# Binding an arginine-lined strand: a nanobody against Prp

An arginine stands at the middle of this site, on a strand with a second arginine close by and more on neighbouring strands. The target is Prp, a ribosomal processing cysteine protease from an Oscillospiraceae bacterium. The binder is a nanobody, numbered sequentially along its chain.

Target: MIRVYAWRQADRCRLFVLGHANSGAERDIVCAGVSALTGALVFQAVQSEYCRHTRYRMAPGEIFLSCRGLGDGFETVISGLTAIARQYPAHLQIENAS

Starting binder: EVQLVESGGGLVQPGGSLRLSCVGSGRFTSDYDPGWYRQAPGQEPEFLARIDPDGIIFYADSVKGRFTISRDLAKSTVYLQMDYLKPEDTAVYYCNAYALSEPGGAWGQGTQVTVSS

Here is the predicted structure of the unmutated complex.
């Protein structure tokens, strides 16, 4: 099970992605989708001249991002992860944090 | 690299309380983004709470209202106060911290919490 925790307040955002997709036929599809969405967001946060105070880690079963100045791309990535979770609920869940 | 040491785990009865501590080297509470996780046998790690360098706290919904994260900047320590403990809270509890200015972070070795009568 992959768990996603997302939080935004004003120009600050955070993303946690923890765990692994369950065994099964859709494992590779879910992992590829999660990696592409989260990887794109982390690369934007690292390379953007508008982003500040970026912290991140990308390791097997662990993705963390904290950033200021990241734009609407954050919401787009969260919407993408939500769509995957709705189609593959045995592999990915979106959790609330506040 | 920051070094983290957890303490305060142990055996407690259901309904009881425990306070976990995580001591870090240097200025880990202000230069890193510290937090708490747990892992029960056969399960993936679960996020519990974080406190960022600006003092902004957030909790996983599963523990909100029962667990409280806090910090003492002068002692480079982050705490997790756990109240109304249940048998399902039994796990190894880890603190970690993510670096501000470069990729990476650190994890402690974990402290066992067992809630059982």
């Amino acid at each position: 099970m992959i768990r996603v925790y997302a939080w935004r307040q004003a120009d600050r955002c955070r993303l946690f992605v923890l765990g692994h997709a369950n065994s099964g036929a859709e494992r590779d599809i879910v992992c590829a989708g999660v990696s592409a969405l989260t990887g794109a967001l982390v690369f934007q946060a690292v390379q953007s001249e508008y982003c500040r105070h970026t912290r991140y880690r990308m390791a097997p079963g662990e993705i963390f991002l904290s950033c200021r100045g990241l734009g609407d791309g954050f919401e787009t990535v969260i919407s993408g992860l939500t769509a995957i979770a709705r189609q593959y609920p045995a592999h990915l869940q979106i959790e609330n944090a506040s | 690299e920051v070094q983290l040491v957890e303490s305060g785990g142990g055996l407690v009865q259901p309904g009881g309380s425990l306070r976990l501590s995580c001591v870090g080297s240097g200025r880990f509470t202000s230069d890193y983004d510290p937090g708490w996780y747990r892992q029960a046998p056969g399960q993936e790690p679960e996020f519990l709470a974080r406190i960022d360098p600006d003092g902004i706290i957030f909790y996983a919904d599963s523990v909100k209202g029962r667990f409280t994260i806090s910090r003492d900047l002068a002692k480079s320590t982050v705490y997790l106060q756990m109240d109304y403990l249940k048998p399902e809270d039994t796990a190894v509890y880890y603190c970690n911290a993510y670096a501000l200015s470069e990729p990476g972070g650190a994890w402690g070795q974990g402290t066992q919490v067992t809630v059982s009568s």

The central arginine is target R14. In the starting model, binder D33 (CDR1) and D52 (CDR2) form salt bridges with it, while D54 (CDR2) pairs with target R12. Binder Y98 (CDR3) reaches target E62, the acid among these bases. The structures and binding effects described here are plausible, but they are computed and not measured.

## 1. D54R, L100K, G105R

Q: The first design combines D54R in CDR2 with L100K and G105R in CDR3. How does it fare against the start?

A: Predicted affinity falls sharply, and the start remains the working design. D54 had paired with target R12, and L100 had lain against H53 and R55; G105 only grazed R57. The model finds no reliable pose for the variant. A likely reason is charge: three new basic side chains face a basic surface.

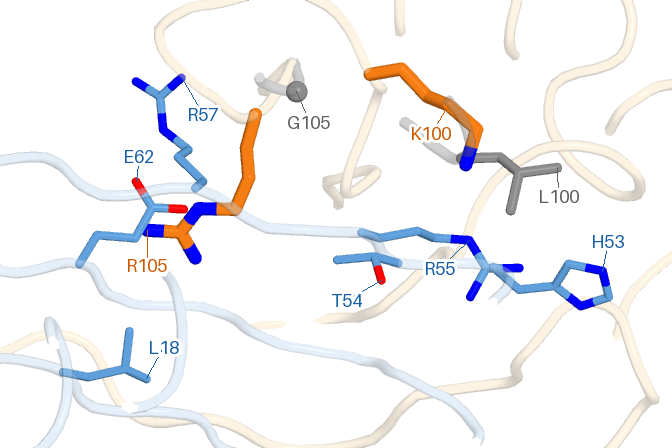
G105R and L100K near target R55, R57 and E62, with the old side chains gray, the new ones orange and the target's residues blue. Only one of the repeated predictions is pictured each time, with dashes for its possible hydrogen bonds; the description keeps to bonds found in a majority of the models.

## 2. D54Y, N96T, Y98N

Q: The next design joins D54Y in CDR2 to N96T and Y98N in CDR3. What does the model predict?

A: This one is much less likely to bind, by the model, so the start is kept. D54 loses its charge opposite R12, and Y98 gives up an aromatic ring that covered R57, E62 and F64 and a hydrogen bond to E62. N96 had little contact to lose. With no dependable pose, the three mutations can't be separated.

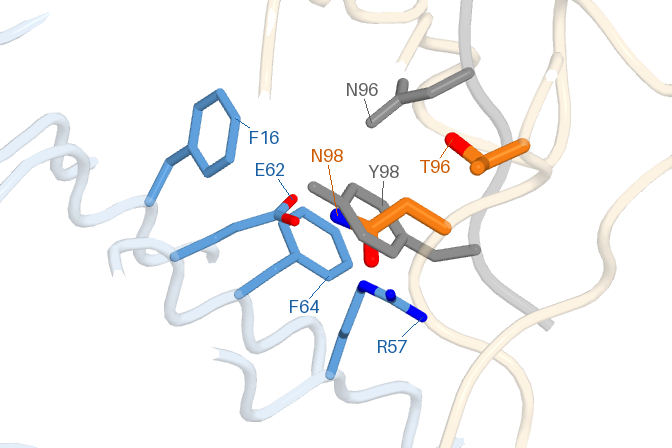
Y98N and N96T beside target F16, R57, E62 and F64.

## 3. F58M

Q: F58 lies in CDR2, against the strand that carries R14. What does F58M do alone?

A: Predicted affinity rises, and F58M joins the working design. F58 had touched R14, F16, A97 and S98; M58 touches Y5, W7, R14 and A97. Nearby, the backbone of I56 gains a hydrogen bond to R14. Perhaps a slimmer nonpolar chain fits better here than an aromatic ring.

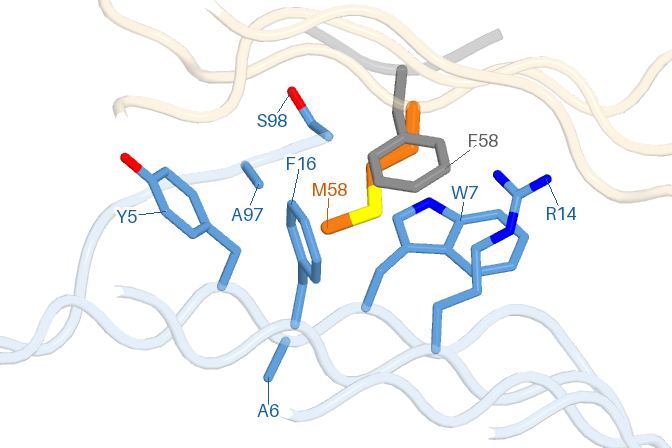
F58M with target Y5, W7, R14, F16 and A97.

## 4. Y98S

Q: Y98 sits in CDR3 near target E62. What follows from Y98S alone?

A: The design comes out far behind in the prediction and is dropped. Y98 had packed against R57, E62 and F64 and hydrogen-bonded to E62; with serine, the model is no longer sure where the binder sits. Serine is probably too small to replace the ring. As a single mutation, this puts the loss on position 98 itself.

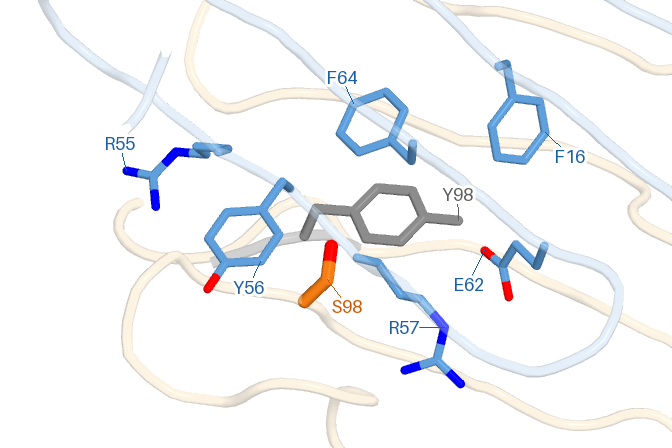
Y98S with target F16, R57, E62 and F64.

## 5. P53I

Q: P53, in CDR2, lies by target R55. How does P53I compare with the working design?

A: It comes out behind in the prediction, and P53 stays. I53 still packs against R55, but the whole pose shifts. D33 trades its salt bridge with R14 for one with R55 and loses its contacts with F64 and S66. The cost may lie in that rearrangement, since residue 53 itself keeps its contact.

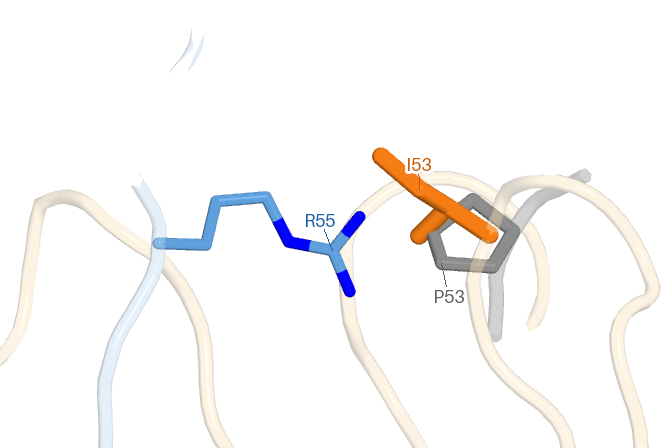
P53I beside target R55.

## 6. P53I, M58I, A99S

Q: Here P53I is joined by M58I, also in CDR2, and A99S in CDR3. Where does the design land?

A: Predicted affinity falls again, and the working design is unchanged. I53 keeps R55, while I58 touches Y5 and F16 but no longer W7, R14 or A97. In a shifted pose, D33 loses its salt bridge with R14, though D54 gains one. P53I alone was already unfavorable, so M58I and A99S can't be judged from this result.

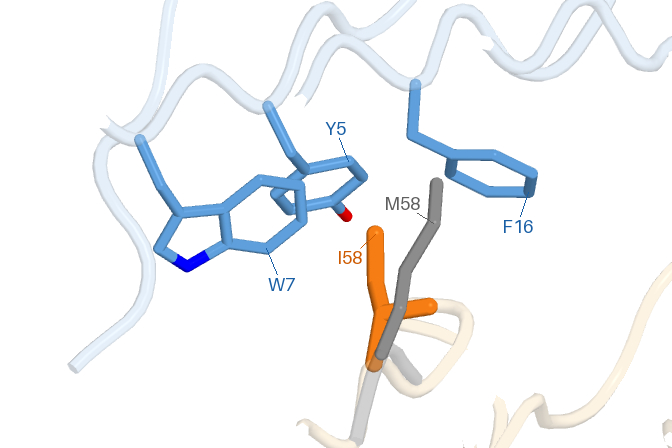
M58I with target Y5, W7 and F16.

## 7. M58I, Y98S

Q: M58I now comes with Y98S. What is the predicted effect?

A: The pair is far less likely to bind, by the model, and neither mutation is kept. M58 had rested on Y5, W7, R14 and A97, and Y98 had held E62; no trustworthy pose replaces them. Y98S alone did as badly, so this says little about isoleucine at 58.

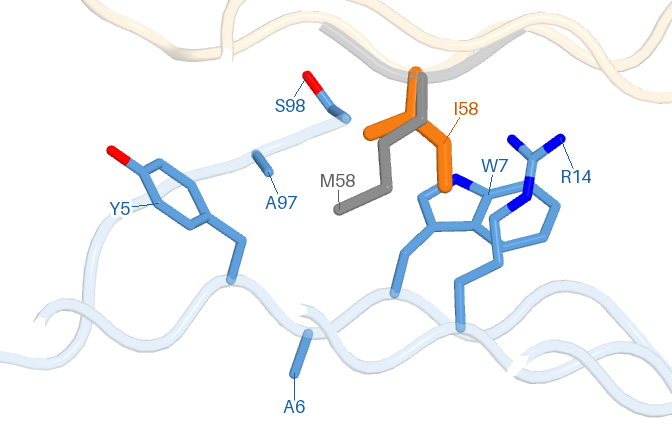
M58I with target Y5, W7, R14 and A97, drawn in the earlier design's pose.

## 8. D33Q, Y98S

Q: D33Q, in CDR1, is paired with Y98S. How does the pair rank?

A: It ranks far behind in the prediction and is set aside. D33 had bridged R14, touched R55 and F64 and hydrogen-bonded to S66. Glutamine is similar but uncharged, so the salt bridge would go. Y98S is enough to account for the drop, which leaves D33Q untested.

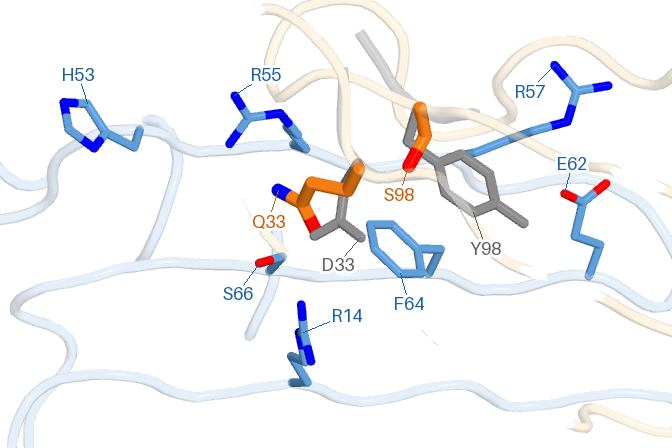
D33Q and Y98S among target R14, R55, E62 and S66, drawn in the earlier design's pose.

## 9. I56V

Q: I56 sits in CDR2 over target W7 and R12. What does I56V do?

A: Predicted affinity holds about level, and I56 is retained. V56 still packs on W7 but loses R12 and the backbone hydrogen bond to R14. Elsewhere, Y37 regains L18 and the backbone of F47 bonds to Y5. These gains may offset the losses from a side chain only slightly shorter.

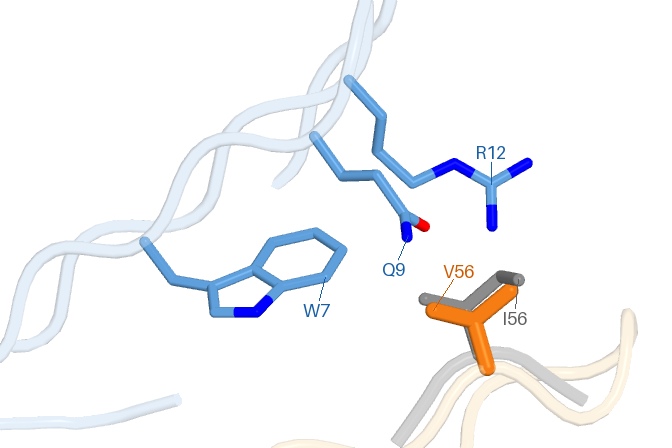
I56V with target W7, Q9 and R12.

## 10. D33Q, M58I

Q: D33Q returns, now with M58I. Does the model prefer the pair to the working design?

A: No; predicted affinity drops steeply and both mutations are left out. D33's salt bridge with R14 and M58's contacts with Y5, W7, R14 and A97 give way to an uncertain pose. Losing a negative charge beside R14 is a plausible cause, but M58I changes too, so the blame stays shared.

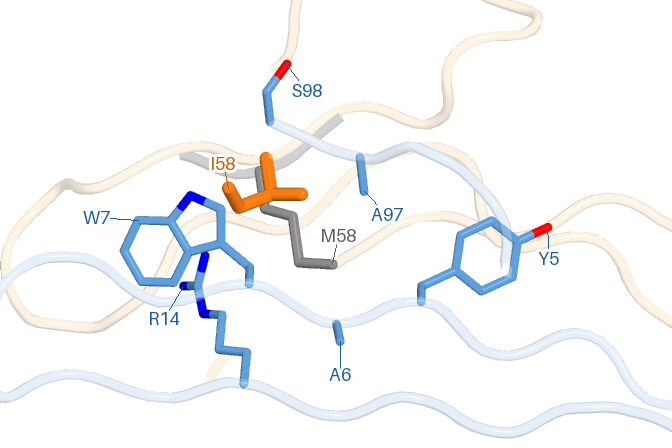
M58I with target Y5, W7, R14 and A97, drawn in the earlier design's pose.

## 11. I56V, Y59F, Y98S

Q: I56V and Y59F, both in CDR2, are combined with Y98S. What is predicted?

A: Binding is predicted to be much weaker, and nothing is carried forward. I56V alone was neutral and Y98S alone was severe, so Y98S probably dominates. Y59 had bonded to S98 through its backbone only, which gives no clear reason to blame Y59F. The model settles on no firm pose.

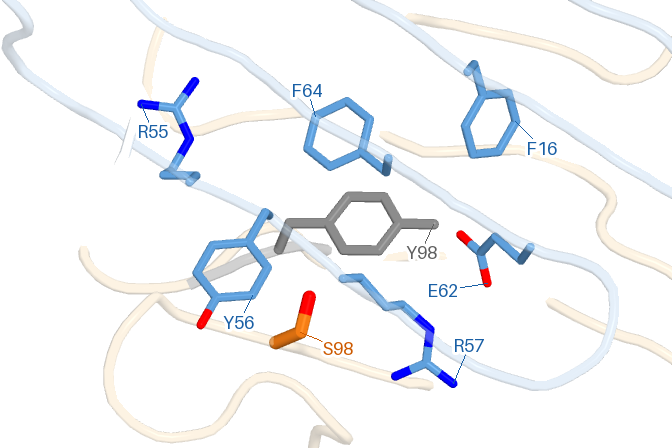
Y98S with target F16, R57, E62 and F64.

## 12. P53I, M58I

Q: P53I and M58I appear together without any CDR3 mutation. How do they do?

A: Far worse than the working design, in the prediction, so P53 and M58 remain. The contacts with R55 from position 53, and with Y5, W7, R14 and A97 from position 58, are no longer placed with confidence. The drop is larger than for P53I alone, but the contacts don't show why.

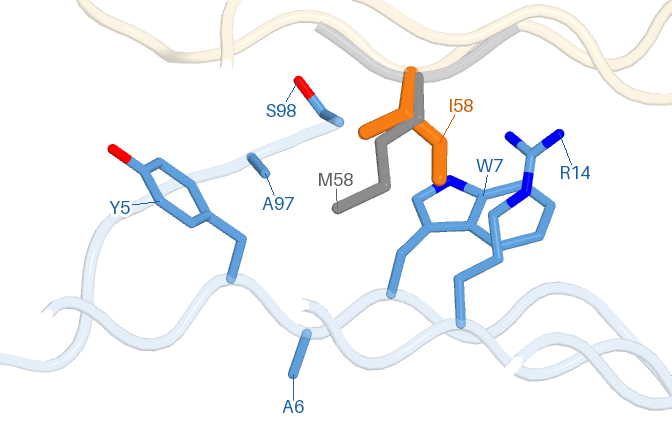
M58I with target Y5, W7, R14 and A97, drawn in the earlier design's pose.

## 13. P53I, M58I, Y59F

Q: Y59F is added to that pair. Does the prediction change?

A: The design is still much less likely to bind, by the model, and is not kept. Y59F doesn't rescue the pair, and the pose stays unreliable. Since the pair fails without it, Y59F can't be judged here.

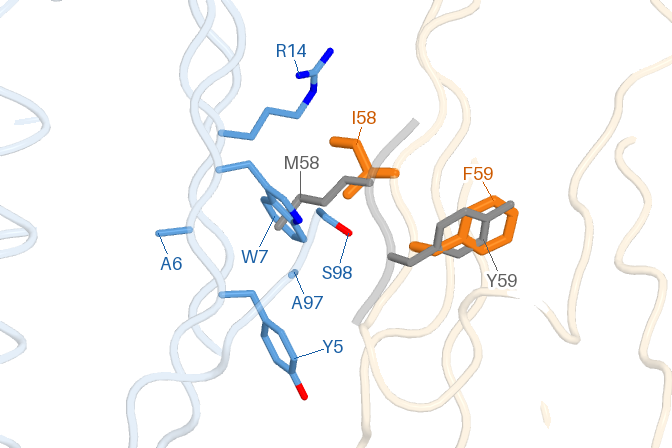
M58I and Y59F with target W7, R14, A97 and S98.

## 14. D33Q, R50D, A99S

Q: D33Q meets R50D, in CDR2, and A99S, in CDR3. Where does this design stand?

A: It comes out ahead in the prediction, and all three mutations enter the working design. Q33 loses the salt bridge with R14 but keeps R55 and S66. D50 replaces a basic residue that packed on F64 and forms its own salt bridge with R14. Residue 99 touches little either way. The acid at 50 may make up for the one lost at 33, though the mutations aren't isolated.

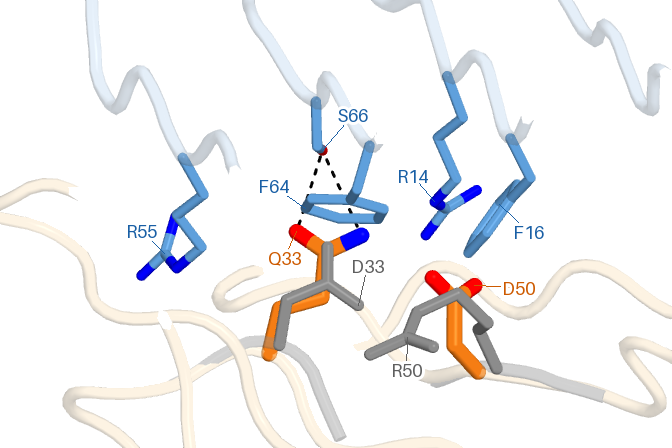
D33Q and R50D with target R14, R55, F64 and S66.

## 15. D52S, Y98M, L100M

Q: D52S in CDR2 is combined with Y98M and L100M in CDR3. What does the model make of it?

A: Predicted affinity collapses, and the working design stands. D52 had bridged both R12 and R14, Y98 had hydrogen-bonded to E62, and L100 had packed on H53 and R55. Serine has no charge for the arginines, and methionine lacks tyrosine's polar group and ring. Either change could be costly; the trial doesn't divide the loss.

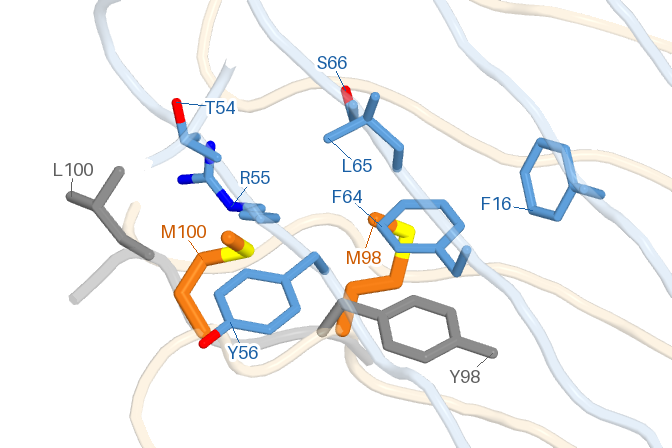
Y98M and L100M near target F16, R55, Y56 and F64, drawn in the earlier design's pose.

## 16. S30G, Q33N, P103L

Q: S30G and Q33N, in CDR1, come with P103L in CDR3. How does the design rank?

A: Well behind the working design, by the model, so none is adopted. N33 hydrogen-bonds to R55 and S66, and Y98 gains contacts. But L103 leaves Y56, and neighbouring G104 loses its backbone bond there. That lost edge may matter most, though three mutations share the result.

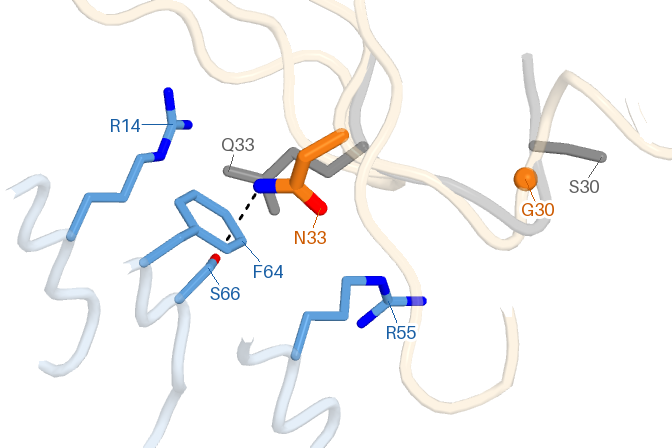
Q33N and S30G near target R14, R55, F64 and S66.

## 17. M58I, Y59F

Q: M58I and Y59F, neighbours in CDR2, are now made on the D50 background. What happens?

A: Predicted affinity rises strongly, and both join the working design. I58 keeps W7, R14 and F16 and exchanges A97 for S98. F59 keeps its backbone bond to S98, so the lost hydroxyl costs no recorded contact. D50 also gains F16. These modest changes don't fully explain so large a gain, and neither mutation is isolated.

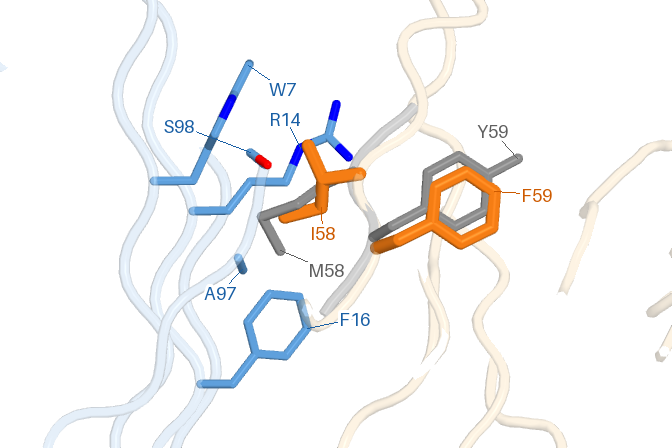
M58I and Y59F with target W7, R14, F16 and S98.

## 18. Y32K, Q33S, Y98W

Q: Y32K and Q33S, in CDR1, are combined with Y98W in CDR3. What is the prediction?

A: The design falls far behind, and the working design is unchanged. W98 still packs on R57, E62 and F64 but loses the hydrogen bond to E62. S33 loses the one to S66, and K32 brings a positive charge near R55. Lost polar contacts are a reasonable explanation, shared among the three.

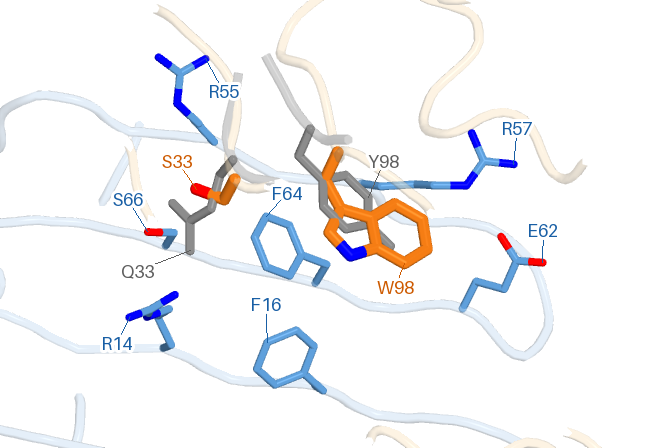
Y98W and Q33S near target R55, E62, F64 and S66.

## What this target wants from a binder

The overall best is the design with D33Q, R50D, F58M then M58I, Y59F and A99S, predicted to bind far better than the start.

Final binder: EVQLVESGGGLVQPGGSLRLSCVGSGRFTSDYQPGWYRQAPGQEPEFLADIDPDGIIIFADSVKGRFTISRDLAKSTVYLQMDYLKPEDTAVYYCNAYSLSEPGGAWGQGTQVTVSS

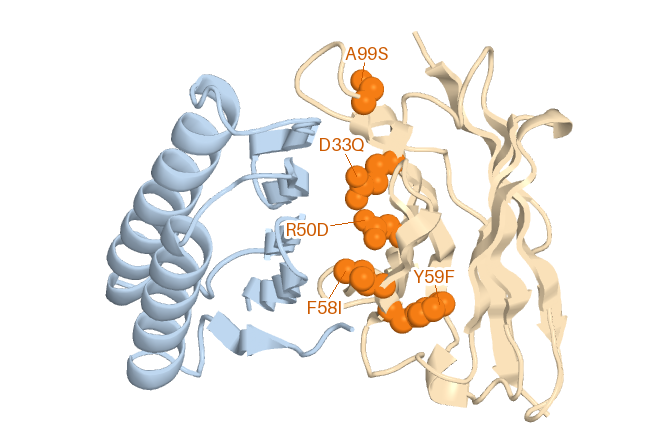
The whole final complex, with the target pale blue, the binder pale orange and the side chains that differ from the start as orange spheres.

The predictions favor acids facing the arginines: D50 and D52 at R14, and D54 at R12. Replacing D52 or D54 always came with a steep predicted loss, though never as a lone mutation. Glutamine at 33 is accepted alongside D50, where it holds R55 and S66.

Position 98 favors tyrosine, whose ring covers R57 and F64 while its polar group suits E62. Serine fails there alone; asparagine, methionine and tryptophan fail in company. Position 58 favors a nonpolar, non-aromatic chain: methionine beats phenylalanine directly, while isoleucine succeeds only with D50, Q33, S99 and F59 present.

P53 is better kept than changed to isoleucine. Position 56 takes isoleucine or valine about equally. Leucine at 100 and proline at 103 are the safer choices, on evidence from combined mutations only. The backbone bonds from F59 to S98, D61 to N96 and G104 to Y56 hold the edges of the final model.

What to avoid, on these predictions, is added positive charge facing the arginines, and a small or nonpolar replacement for Y98.